# Fitting a Small Helical Binder to Ribonuclease VapC

Some protein surfaces offer a binder one clear feature to hold. This one offers a patchwork. Greasy side chains and a broad tryptophan lie close to lysines, an arginine, a histidine and several acids, so a binder has to bury oily surface while placing each charge opposite its partner.

The target is ribonuclease VapC from Pseudomonadota, the RNA-cutting toxin of a bacterial toxin–antitoxin pair. The binder is a minibinder of 67 residues. Everything below, from the structures to the verdicts on binding, comes from a structure prediction model and not from a laboratory measurement.

Target sequence: MLIDTDVLIWLAKNNANAQKLLLNQHAKYLSAVTYMEMLQGMRNKQEMHAFLKHLPAYNYNILPINEQISQTACQLVADYALSHAMQMGDALIASTALHHGLPLFSANHKHFGFIDGLQLQKFCV

Starting binder: SLSPEERETLATFFMRQIFERRGIADPDVREAIRERYGVEADEFERRFREWRARGGTDFAEFVRQFQ

A model of the two together, with the target as the first chain:
Amino acid sequence: MLIDTDVLIWLAKNNANAQKLLLNQHAKYLSAVTYMEMLQGMRNKQEMHAFLKHLPAYNYNILPINEQISQTACQLVADYALSHAMQMGDALIASTALHHGLPLFSANHKHFGFIDGLQLQKFCV
Amino acid sequence: SLSPEERETLATFFMRQIFERRGIADPDVREAIRERYGVEADEFERRFREWRARGGTDFAEFVRQFQ
């Protein structure tokens, strides 16, 4: 499953239930966008070290932006910028999910719910 | 595996991220503050606003008062 930024924060914060989901043997995926958004939020080396150690400890896999993902994201913005104010970051996250055939877990249906072919799964806290 | 200090650092980081991204009015953020810091969200918000007005910028420093 591909996890967006909001769901990642909730999974890491929620001890009992989130730990069961995180410790299950299934691989978890982050887009490069989500990864970079988390890095940009860092304020010091201690946070950076803890975060970079956290990812492999819980079996997160970072999916890069490749040529096909870039092309799909460009098309999504072209299709939905006027109708839904689609943001570049959301287009790249959605394109990563579409490219890999992964369901996208997101807390915010508004950002992704209009995208044809996207397997959007709502994360409920 | 993360040390207790590393887990605390990361938990504080994630709390800052959800607070900044979604805001104090979000019911999930309010519950997270109560669960994590043992303080009602309205009181947390009041102290946060006062701290910001005094020039506070280090969220980890701010939340130490609840530990």

On the target, Ile9, Trp10, Ala12, Met38, Ala50 and Phe51 supply most of the greasy surface. Lys13, Arg43 and Lys53 bring positive charge, while Asp6 and Glu47 bring negative charge. The binder meets this surface mainly with its first helix, and its second helix adds contacts near Trp10 and Lys13. Each mutant below is compared with the current lead, which at first is the starting binder.

## Along the first helix: charge beside grease

The first mutant is Glu6Lys + Arg21Phe + Arg22Tyr, all on the binder's first helix. Glu6 forms a salt bridge with the target's Lys53 and a hydrogen bond with His49. Arg21 pairs with the target's Asp6, and Arg22 only grazes Asp6, Trp10 and Ala107. The Glu6Lys + Arg21Phe + Arg22Tyr form of the binder is predicted to grip the target far less tightly, and the starting binder stays the lead. The model finds no placement it trusts, so there are no new contacts to read. One likely factor is charge, since Lys6 would face the target's Lys53 with the same sign, but the three replacements cannot be separated.

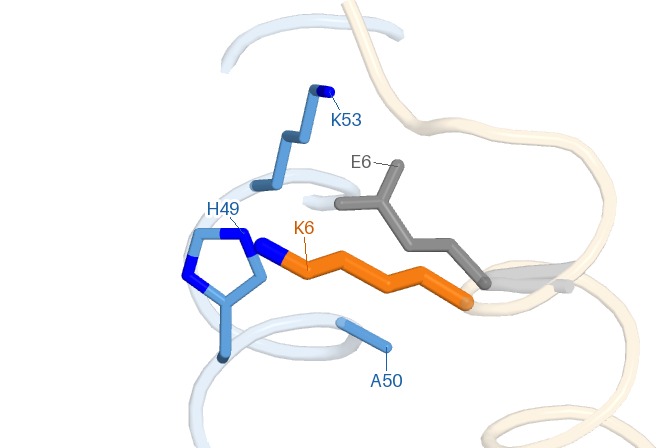
Close-up of Glu6Lys laid onto the earlier design's pose, with the old side chain gray, the new one orange and the target's His49, Ala50 and Lys53 blue. Throughout, dashed lines are the polar contacts of just the one model drawn; the text follows the consensus of the predictions, so the two can differ.

Next comes Leu10Tyr + Arg16Trp + Arg21Ser. Leu10 nestles against the target's Ala50, Phe51 and His54. Arg16 forms a salt bridge with Glu47 and hydrogen-bonds to the backbone of Gly41, while lying close to the like-charged Arg43. Arg21 again holds Asp6. With these three replacements, the binder may well bind the target much less avidly, the model predicts, and the lead does not change. The predicted pose is too uncertain to show what the new side chains do. Two positive charges that face target acids are gone, which may matter, though the larger Tyr10 could also contribute.

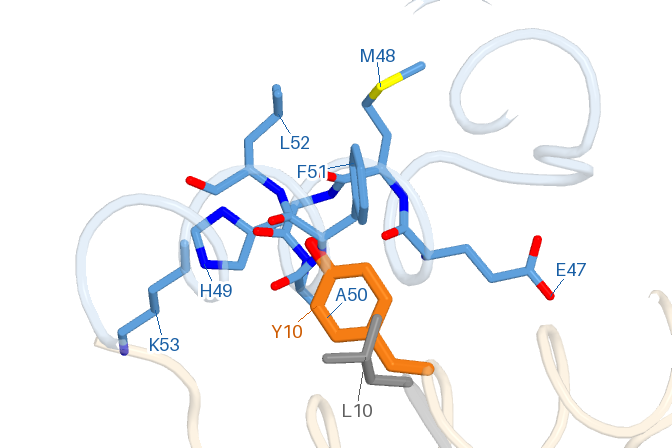
Close-up of Leu10Tyr laid onto the earlier design's pose, with the target's Glu47, Met48, His49, Ala50, Phe51, Leu52 and Lys53.

The third mutant, Phe14Tyr + Arg16Lys + Glu35Ser, reaches into the second helix. Phe14 sits against the target's Ala12, Met38 and Phe51, Arg16 makes the contacts just described, and Glu35 pairs with Lys13. Where these replacements are made, this binder's predicted affinity slips a long way, so the starting binder remains in place. No dependable interface emerges. Ser35 cannot keep the charge pairing with Lys13, which is one plausible cause among three changes.

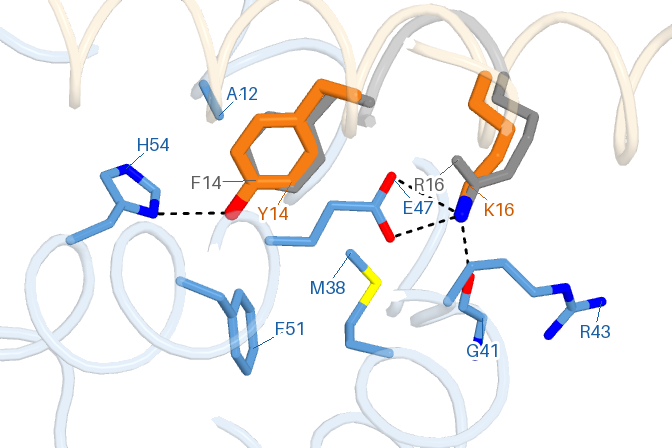
Close-up of Phe14Tyr and Arg16Lys near the target's Ala12, Met38, Gly41, Arg43, Glu47, Phe51 and His54.

## A loop away from the contact surface

Ala25 lies in the loop between the first two helices and has no steady contact with the target. Here it is replaced alone, by a side chain only slightly larger and more polar.

Change: Ala25Ser. Predicted effect on the binder's hold on the target: much looser. The lead is unchanged. The model loses confidence in the whole placement, and the contacts do not explain why, because Ala25 had none to lose.

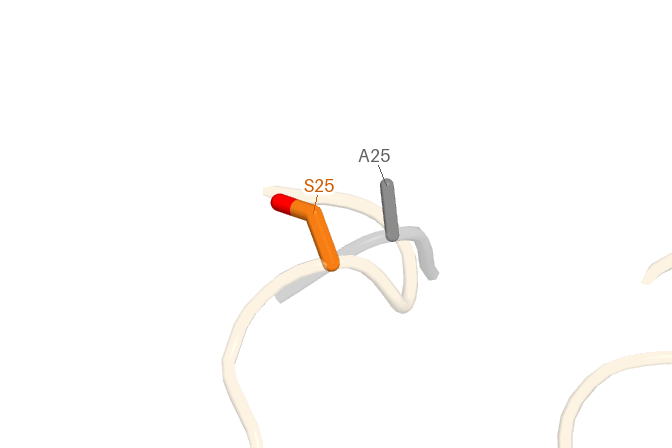
Close-up of Ala25Ser laid onto the earlier design's pose, where no target residue is close enough to be drawn.

## The middle of the first helix

The mutant Gln17Glu + Glu31Ala + Phe48Tyr touches all three helices. Gln17, on the first, hydrogen-bonds through its side chain to the backbone of the target's Gly41. Glu31 on the second and Phe48 on the third have no steady target contact. This form of the binder is predicted to grip the target far less tightly, and it is not carried forward. Again the model commits to no pose. Glu17 brings a negative charge where a neutral side chain had served, a possible reason, but the other two replacements may share the blame.

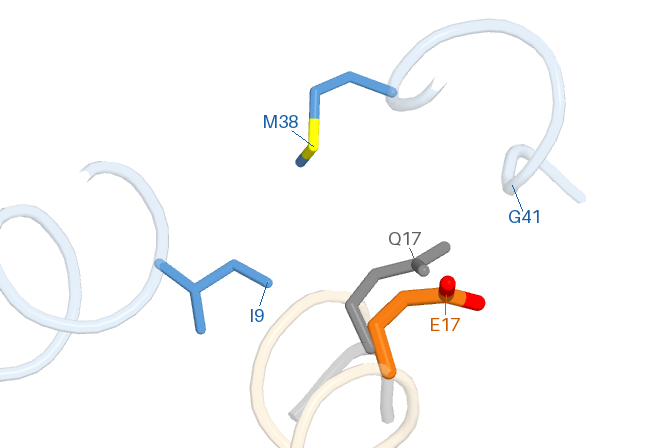
Close-up of Gln17Glu laid onto the earlier design's pose, with the target's Ile9, Met38 and Gly41.

Phe13Leu + Phe14Tyr + Arg16Met changes three neighbors at once. Phe13 covers the target's Met38, Gly41, Met42 and Glu47. Phe14 and Arg16 hold the contacts already described. With this trio, the binder may well bind the target much less avidly, according to the prediction, and the lead stands. No reliable new contacts can be listed. Met16 is uncharged and cannot pair with Glu47, while Leu13 gives up an aromatic ring, so either loss could contribute.

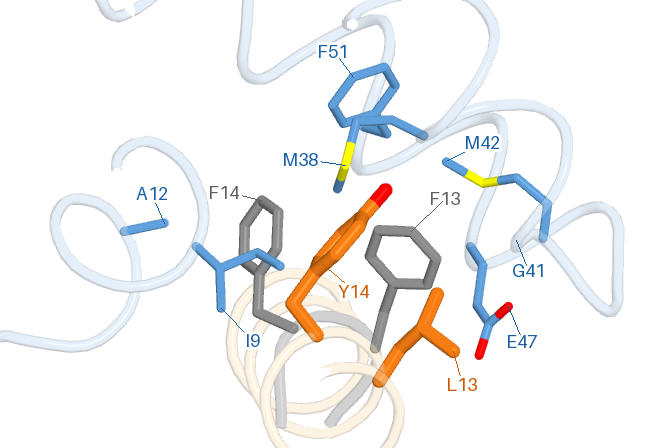
Close-up of Phe13Leu and Phe14Tyr laid onto the earlier design's pose, with the target's Ile9, Ala12, Met38, Gly41, Met42, Glu47 and Phe51.

Now Arg16 is replaced on its own, by tyrosine. The old side chain has its salt bridge with the target's Glu47, its hydrogen bond to the backbone of Gly41 and its packing against Arg43. Where Arg16Tyr is made, this binder's predicted affinity slips badly, and the starting binder is kept. The model offers no trustworthy pose. Tyrosine is polar but carries no positive charge, so losing the pairing with Glu47 is the likeliest reason.

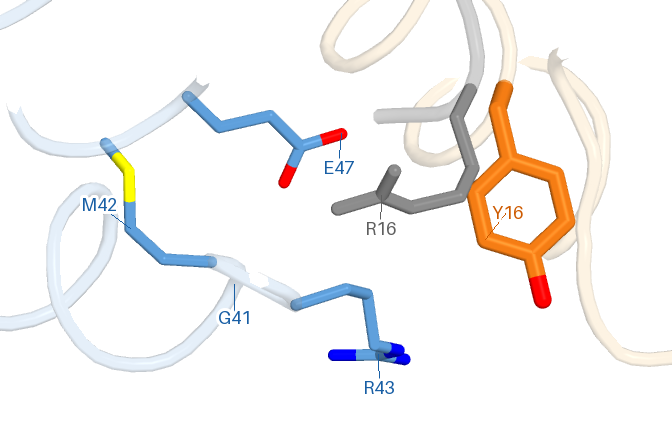
Close-up of Arg16Tyr laid onto the earlier design's pose, with the target's Gly41, Met42, Arg43 and Glu47.

## Facing the target's Ile9 and Trp10

Three more first-helix positions change together. Ile18 packs against the target's Ile9, whereas Arg7 and Phe19 make no steady contact with the target.

Change: Arg7Gln + Ile18Leu + Phe19Val. Predicted effect on the binder's hold on the target: much tighter. This mutant becomes the current lead. Leu18 now reaches both Ile9 and Trp10, while Gln7 and Val19 still touch nothing steadily. Elsewhere, the backbone of the binder's Thr57 gains a hydrogen bond with the target's Arg43. The wider greasy contact of Leu18 may help, but the three replacements are not separated, so none can claim the gain.

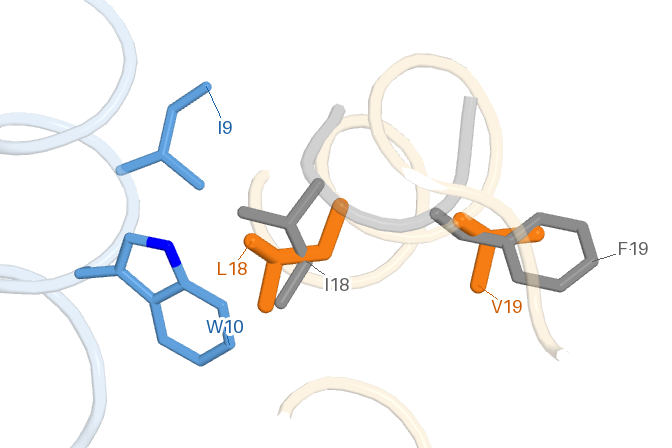
Close-up of Ile18Leu and Phe19Val beside the target's Ile9 and Trp10.

The new lead is next given Thr9Gly + Arg16Tyr + Val29Thr. Thr9 rests on the target's Gln46 and Glu47, Arg16 still pairs with Glu47, and Val29 on the second helix leans on Trp10. The resulting binder is predicted to grip the target far less tightly, so the lead holds. The prediction gives no firm pose. Tyr16 again lacks the charge to pair with Glu47, a likely contributor, although the other two replacements also trim side chains that touch the target.

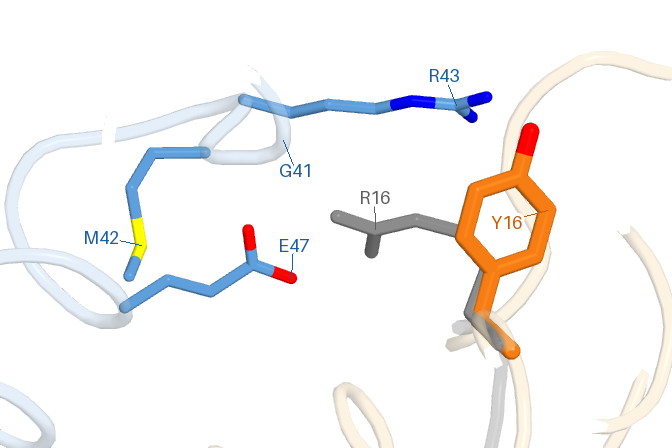
Close-up of Arg16Tyr laid onto the earlier design's pose, with the target's Gly41, Met42, Arg43 and Glu47.

## The acid beside Lys53

Glu6 now changes alone, to threonine. In the current lead it keeps its salt bridge with the target's Lys53 and its hydrogen bond with His49. With Glu6Thr, the binder may well bind the target much less avidly, the model predicts, and the lead is retained. The interface is not resolved with any confidence. Threonine is shorter and uncharged, so it cannot replace the salt bridge, which probably accounts for much of the loss.

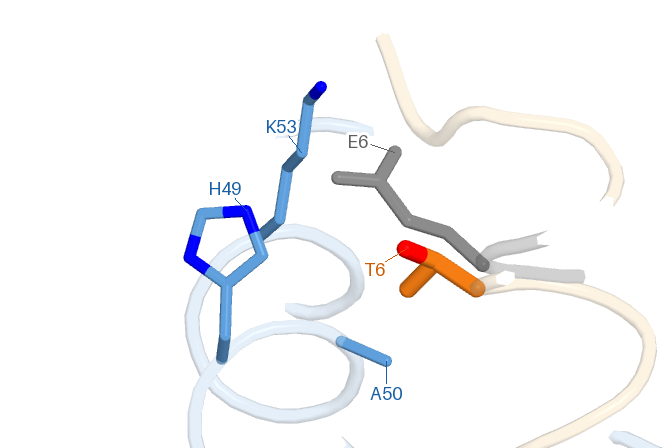
Close-up of Glu6Thr laid onto the earlier design's pose, with the target's His49, Ala50 and Lys53.

## Back to the greasy center

Gln17Asn + Leu18Phe + Ala32Ser follows. In the current lead, Gln17 packs against the target's Ile9, Leu18 covers Ile9 and Trp10, and Ala32 on the second helix sits against Lys13. Where these three replacements are made, this binder's predicted affinity slips severely, and the lead is unaltered. No pose is reliable enough to interpret. A bulkier Phe18 may fit poorly where Leu18 sat, but a shorter Asn17 and a more polar Ser32 arrive with it.

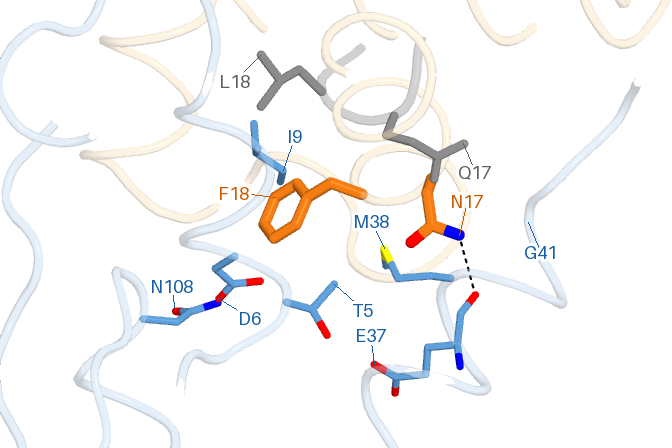
Close-up of Gln17Asn and Leu18Phe near the target's Thr5, Asp6, Ile9, Glu37, Met38, Gly41 and Asn108.

Gln17 then changes by itself, to the largest natural side chain. Its contact in the lead is with the target's Ile9.

Change: Gln17Trp. Predicted effect on the binder's hold on the target: much looser. The lead stays as it was. Trp17 does find partners, packing on the target's Thr5, Glu37 and Met38 and hydrogen-bonding to the backbone of Glu37. Around it, Phe14 leaves Ile9 and Phe51 for Leu8 and Leu11, Met15 gains Ala12, and Glu6 no longer packs on His49. The likely reason is size: the bulky ring system seems to disturb its neighbors more than its own contacts repay.

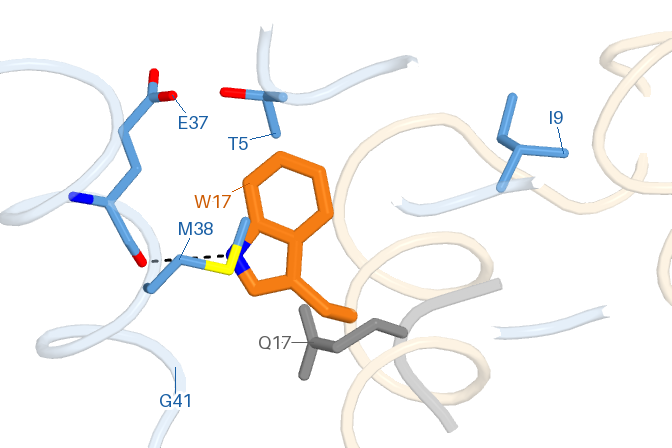
Close-up of Gln17Trp with the target's Thr5, Ile9, Glu37, Met38 and Gly41.

## Two single replacements on the first helix

Glu6Gln is a gentle test of charge, since glutamine is close to glutamate in size and still polar. The old side chain makes the Lys53 salt bridge and the His49 hydrogen bond. The Glu6Gln form of the binder is predicted to grip the target far less tightly, and the lead is kept. As no confident placement appears, the new contacts are unknown. The missing negative charge is the natural suspect, in keeping with the other replacements at this position.

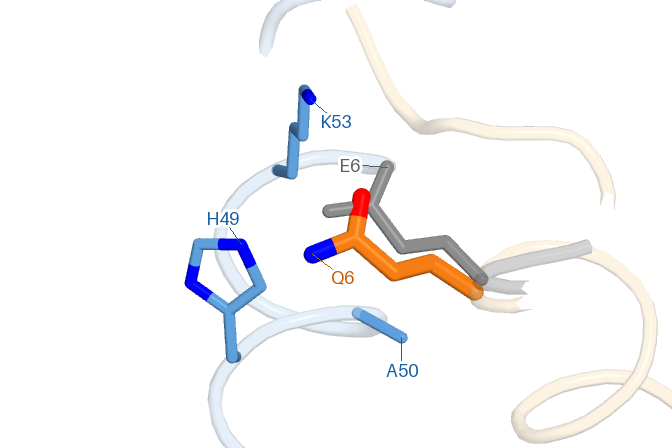
Close-up of Glu6Gln laid onto the earlier design's pose, with the target's His49, Ala50 and Lys53.

Phe14Tyr now appears without companions. In the lead, Phe14 packs on the target's Ile9, Ala12 and Phe51. With Phe14Tyr, the binder may well bind the target about as before, by the model's estimate, and the lead is not replaced. Tyr14 packs on Leu8, Met38, Phe51 and His54, and adds a hydrogen bond with His54. Gln17 also gains a hydrogen bond to the backbone of Gly41 and Arg21 a salt bridge with Glu37, while Arg22 leaves Trp10. Tyrosine keeps the aromatic ring, which may be why the exchange roughly balances.

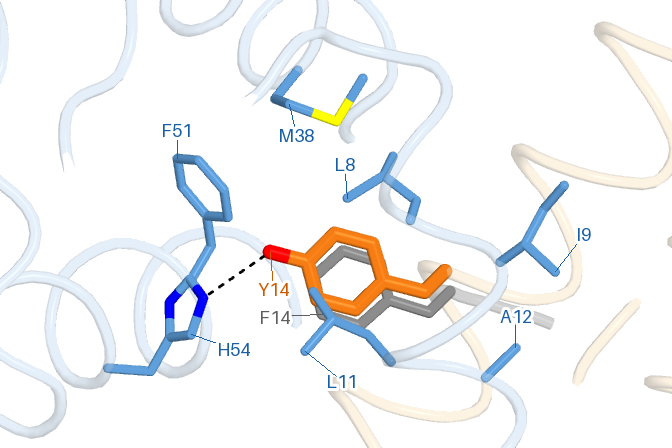
Close-up of Phe14Tyr with the target's Leu8, Ile9, Leu11, Ala12, Met38, Phe51 and His54.

## The end of the first helix, near Asp6

Arg22 packs against the target's Trp10 in the current lead. Where Arg22His is made, this binder's predicted affinity climbs, a plain gain, and the mutant becomes the new lead. His22 trades the contact with Trp10 for a hydrogen bond with the target's Asp6, and Gln17 gains one to the backbone of Gly41. A polar side chain suits an acidic neighbor, so the new bond with Asp6 may be part of the reason.

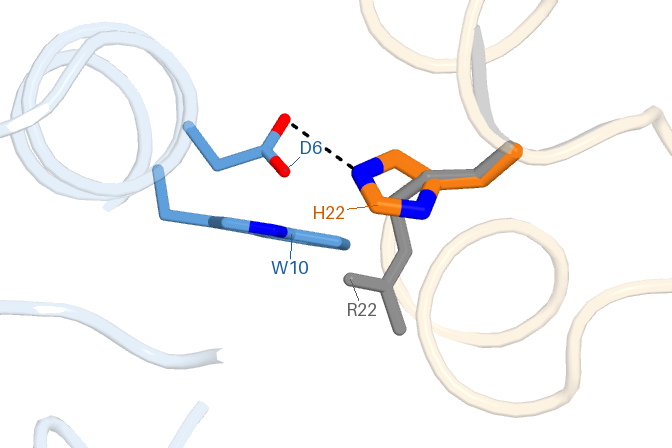
Close-up of Arg22His with the target's Asp6 and Trp10.

On this lead, three positions change together. The backbone of Ser1 hydrogen-bonds to the target's Lys53, Leu18 covers Ile9 and Trp10, and His22 holds Asp6.

Change: Ser1Trp + Leu18Phe + His22Asn. Predicted effect on the binder's hold on the target: much looser. The lead remains. Trp1 packs on the target's Tyr58 instead of bonding to Lys53, Phe18 keeps Ile9 but not Trp10, and Asn22 merely brushes Asp6 and Asn108. Asp28 also leaves Trp10, and Arg21 leaves Ile9. Phe14 gains Met38 and Arg21 a salt bridge with Glu37, evidently without making up the difference. Weaker cover over Trp10 is a reasonable explanation, but no single replacement can be blamed.

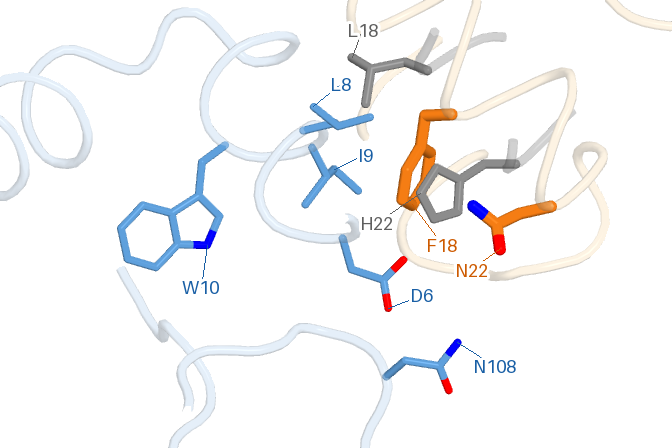
Close-up of Leu18Phe and His22Asn with the target's Asp6, Leu8, Ile9, Trp10 and Asn108.

Arg21 is next replaced alone, with its charge reversed. It packs on the target's Thr5 and Ile9 and forms a salt bridge with Asp6. The Arg21Asp form of the binder is predicted to grip the target far less tightly, and the lead is unchanged. The binder settles in a different pose, with Asp21 only skimming the target's Tyr58. Two acids facing each other would repel, which probably helps drive the binder from its old position.

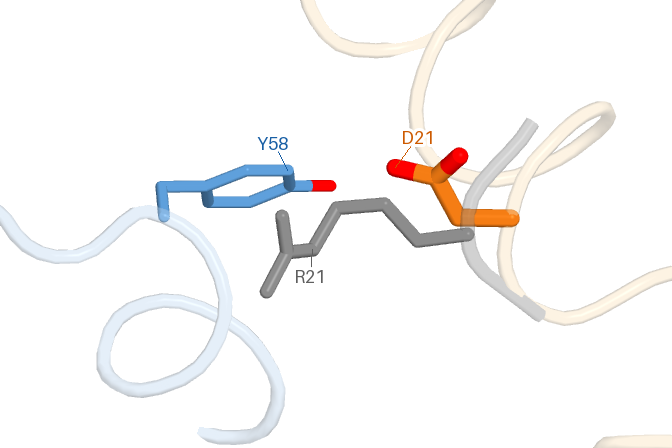
Close-up of Arg21Asp, with the old binder laid onto the new pose and the target's Tyr58 drawn.

The best design overall is therefore the starting binder with Arg7Gln + Ile18Leu + Phe19Val + Arg22His, and it is predicted to bind far more tightly than the start.

Final binder: SLSPEEQETLATFFMRQLVERHGIADPDVREAIRERYGVEADEFERRFREWRARGGTDFAEFVRQFQ

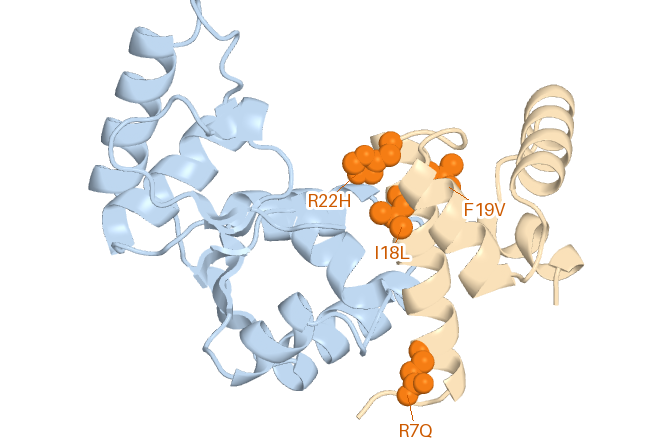
The whole final complex, with the target pale blue, the binder pale orange and the side chains that differ from the start shown as orange spheres.

## What this target wants from a binder

The predictions favor a first helix that matches charges at its edges and stays greasy between them. Position 6 wants an acid facing the target's Lys53 and His49: threonine and glutamine each fail alone, and lysine fails in company. Position 16 wants arginine facing Glu47 and Gly41. Tyrosine alone is much worse there, while lysine, tryptophan and methionine were tried only alongside other changes. Position 21 wants a positive charge facing Asp6, and an acid there is especially risky.

Between these charges, Leu10, Phe13 and Phe14 cover the greasy surface around Met38, Ala50 and Phe51. Position 14 accepts phenylalanine or tyrosine about equally in the one clean comparison. Leucine at 18 goes with good contact to Ile9 and Trp10, though its own share of the gain is unproven, as is the harm from phenylalanine there. Position 17 favors glutamine, and tryptophan looks too large. Histidine at 22 is favored over arginine, with a hydrogen bond to Asp6.

On the second helix, Asp28 and Val29 meet Trp10, and Glu35 pairs with Lys13; none of these was tested alone. What to avoid, on these predictions, is removing or reversing a paired charge, or forcing bulk into the packed center. Ala25 adds a caution: a position that touches nothing on the target can still matter, for reasons the contacts do not show.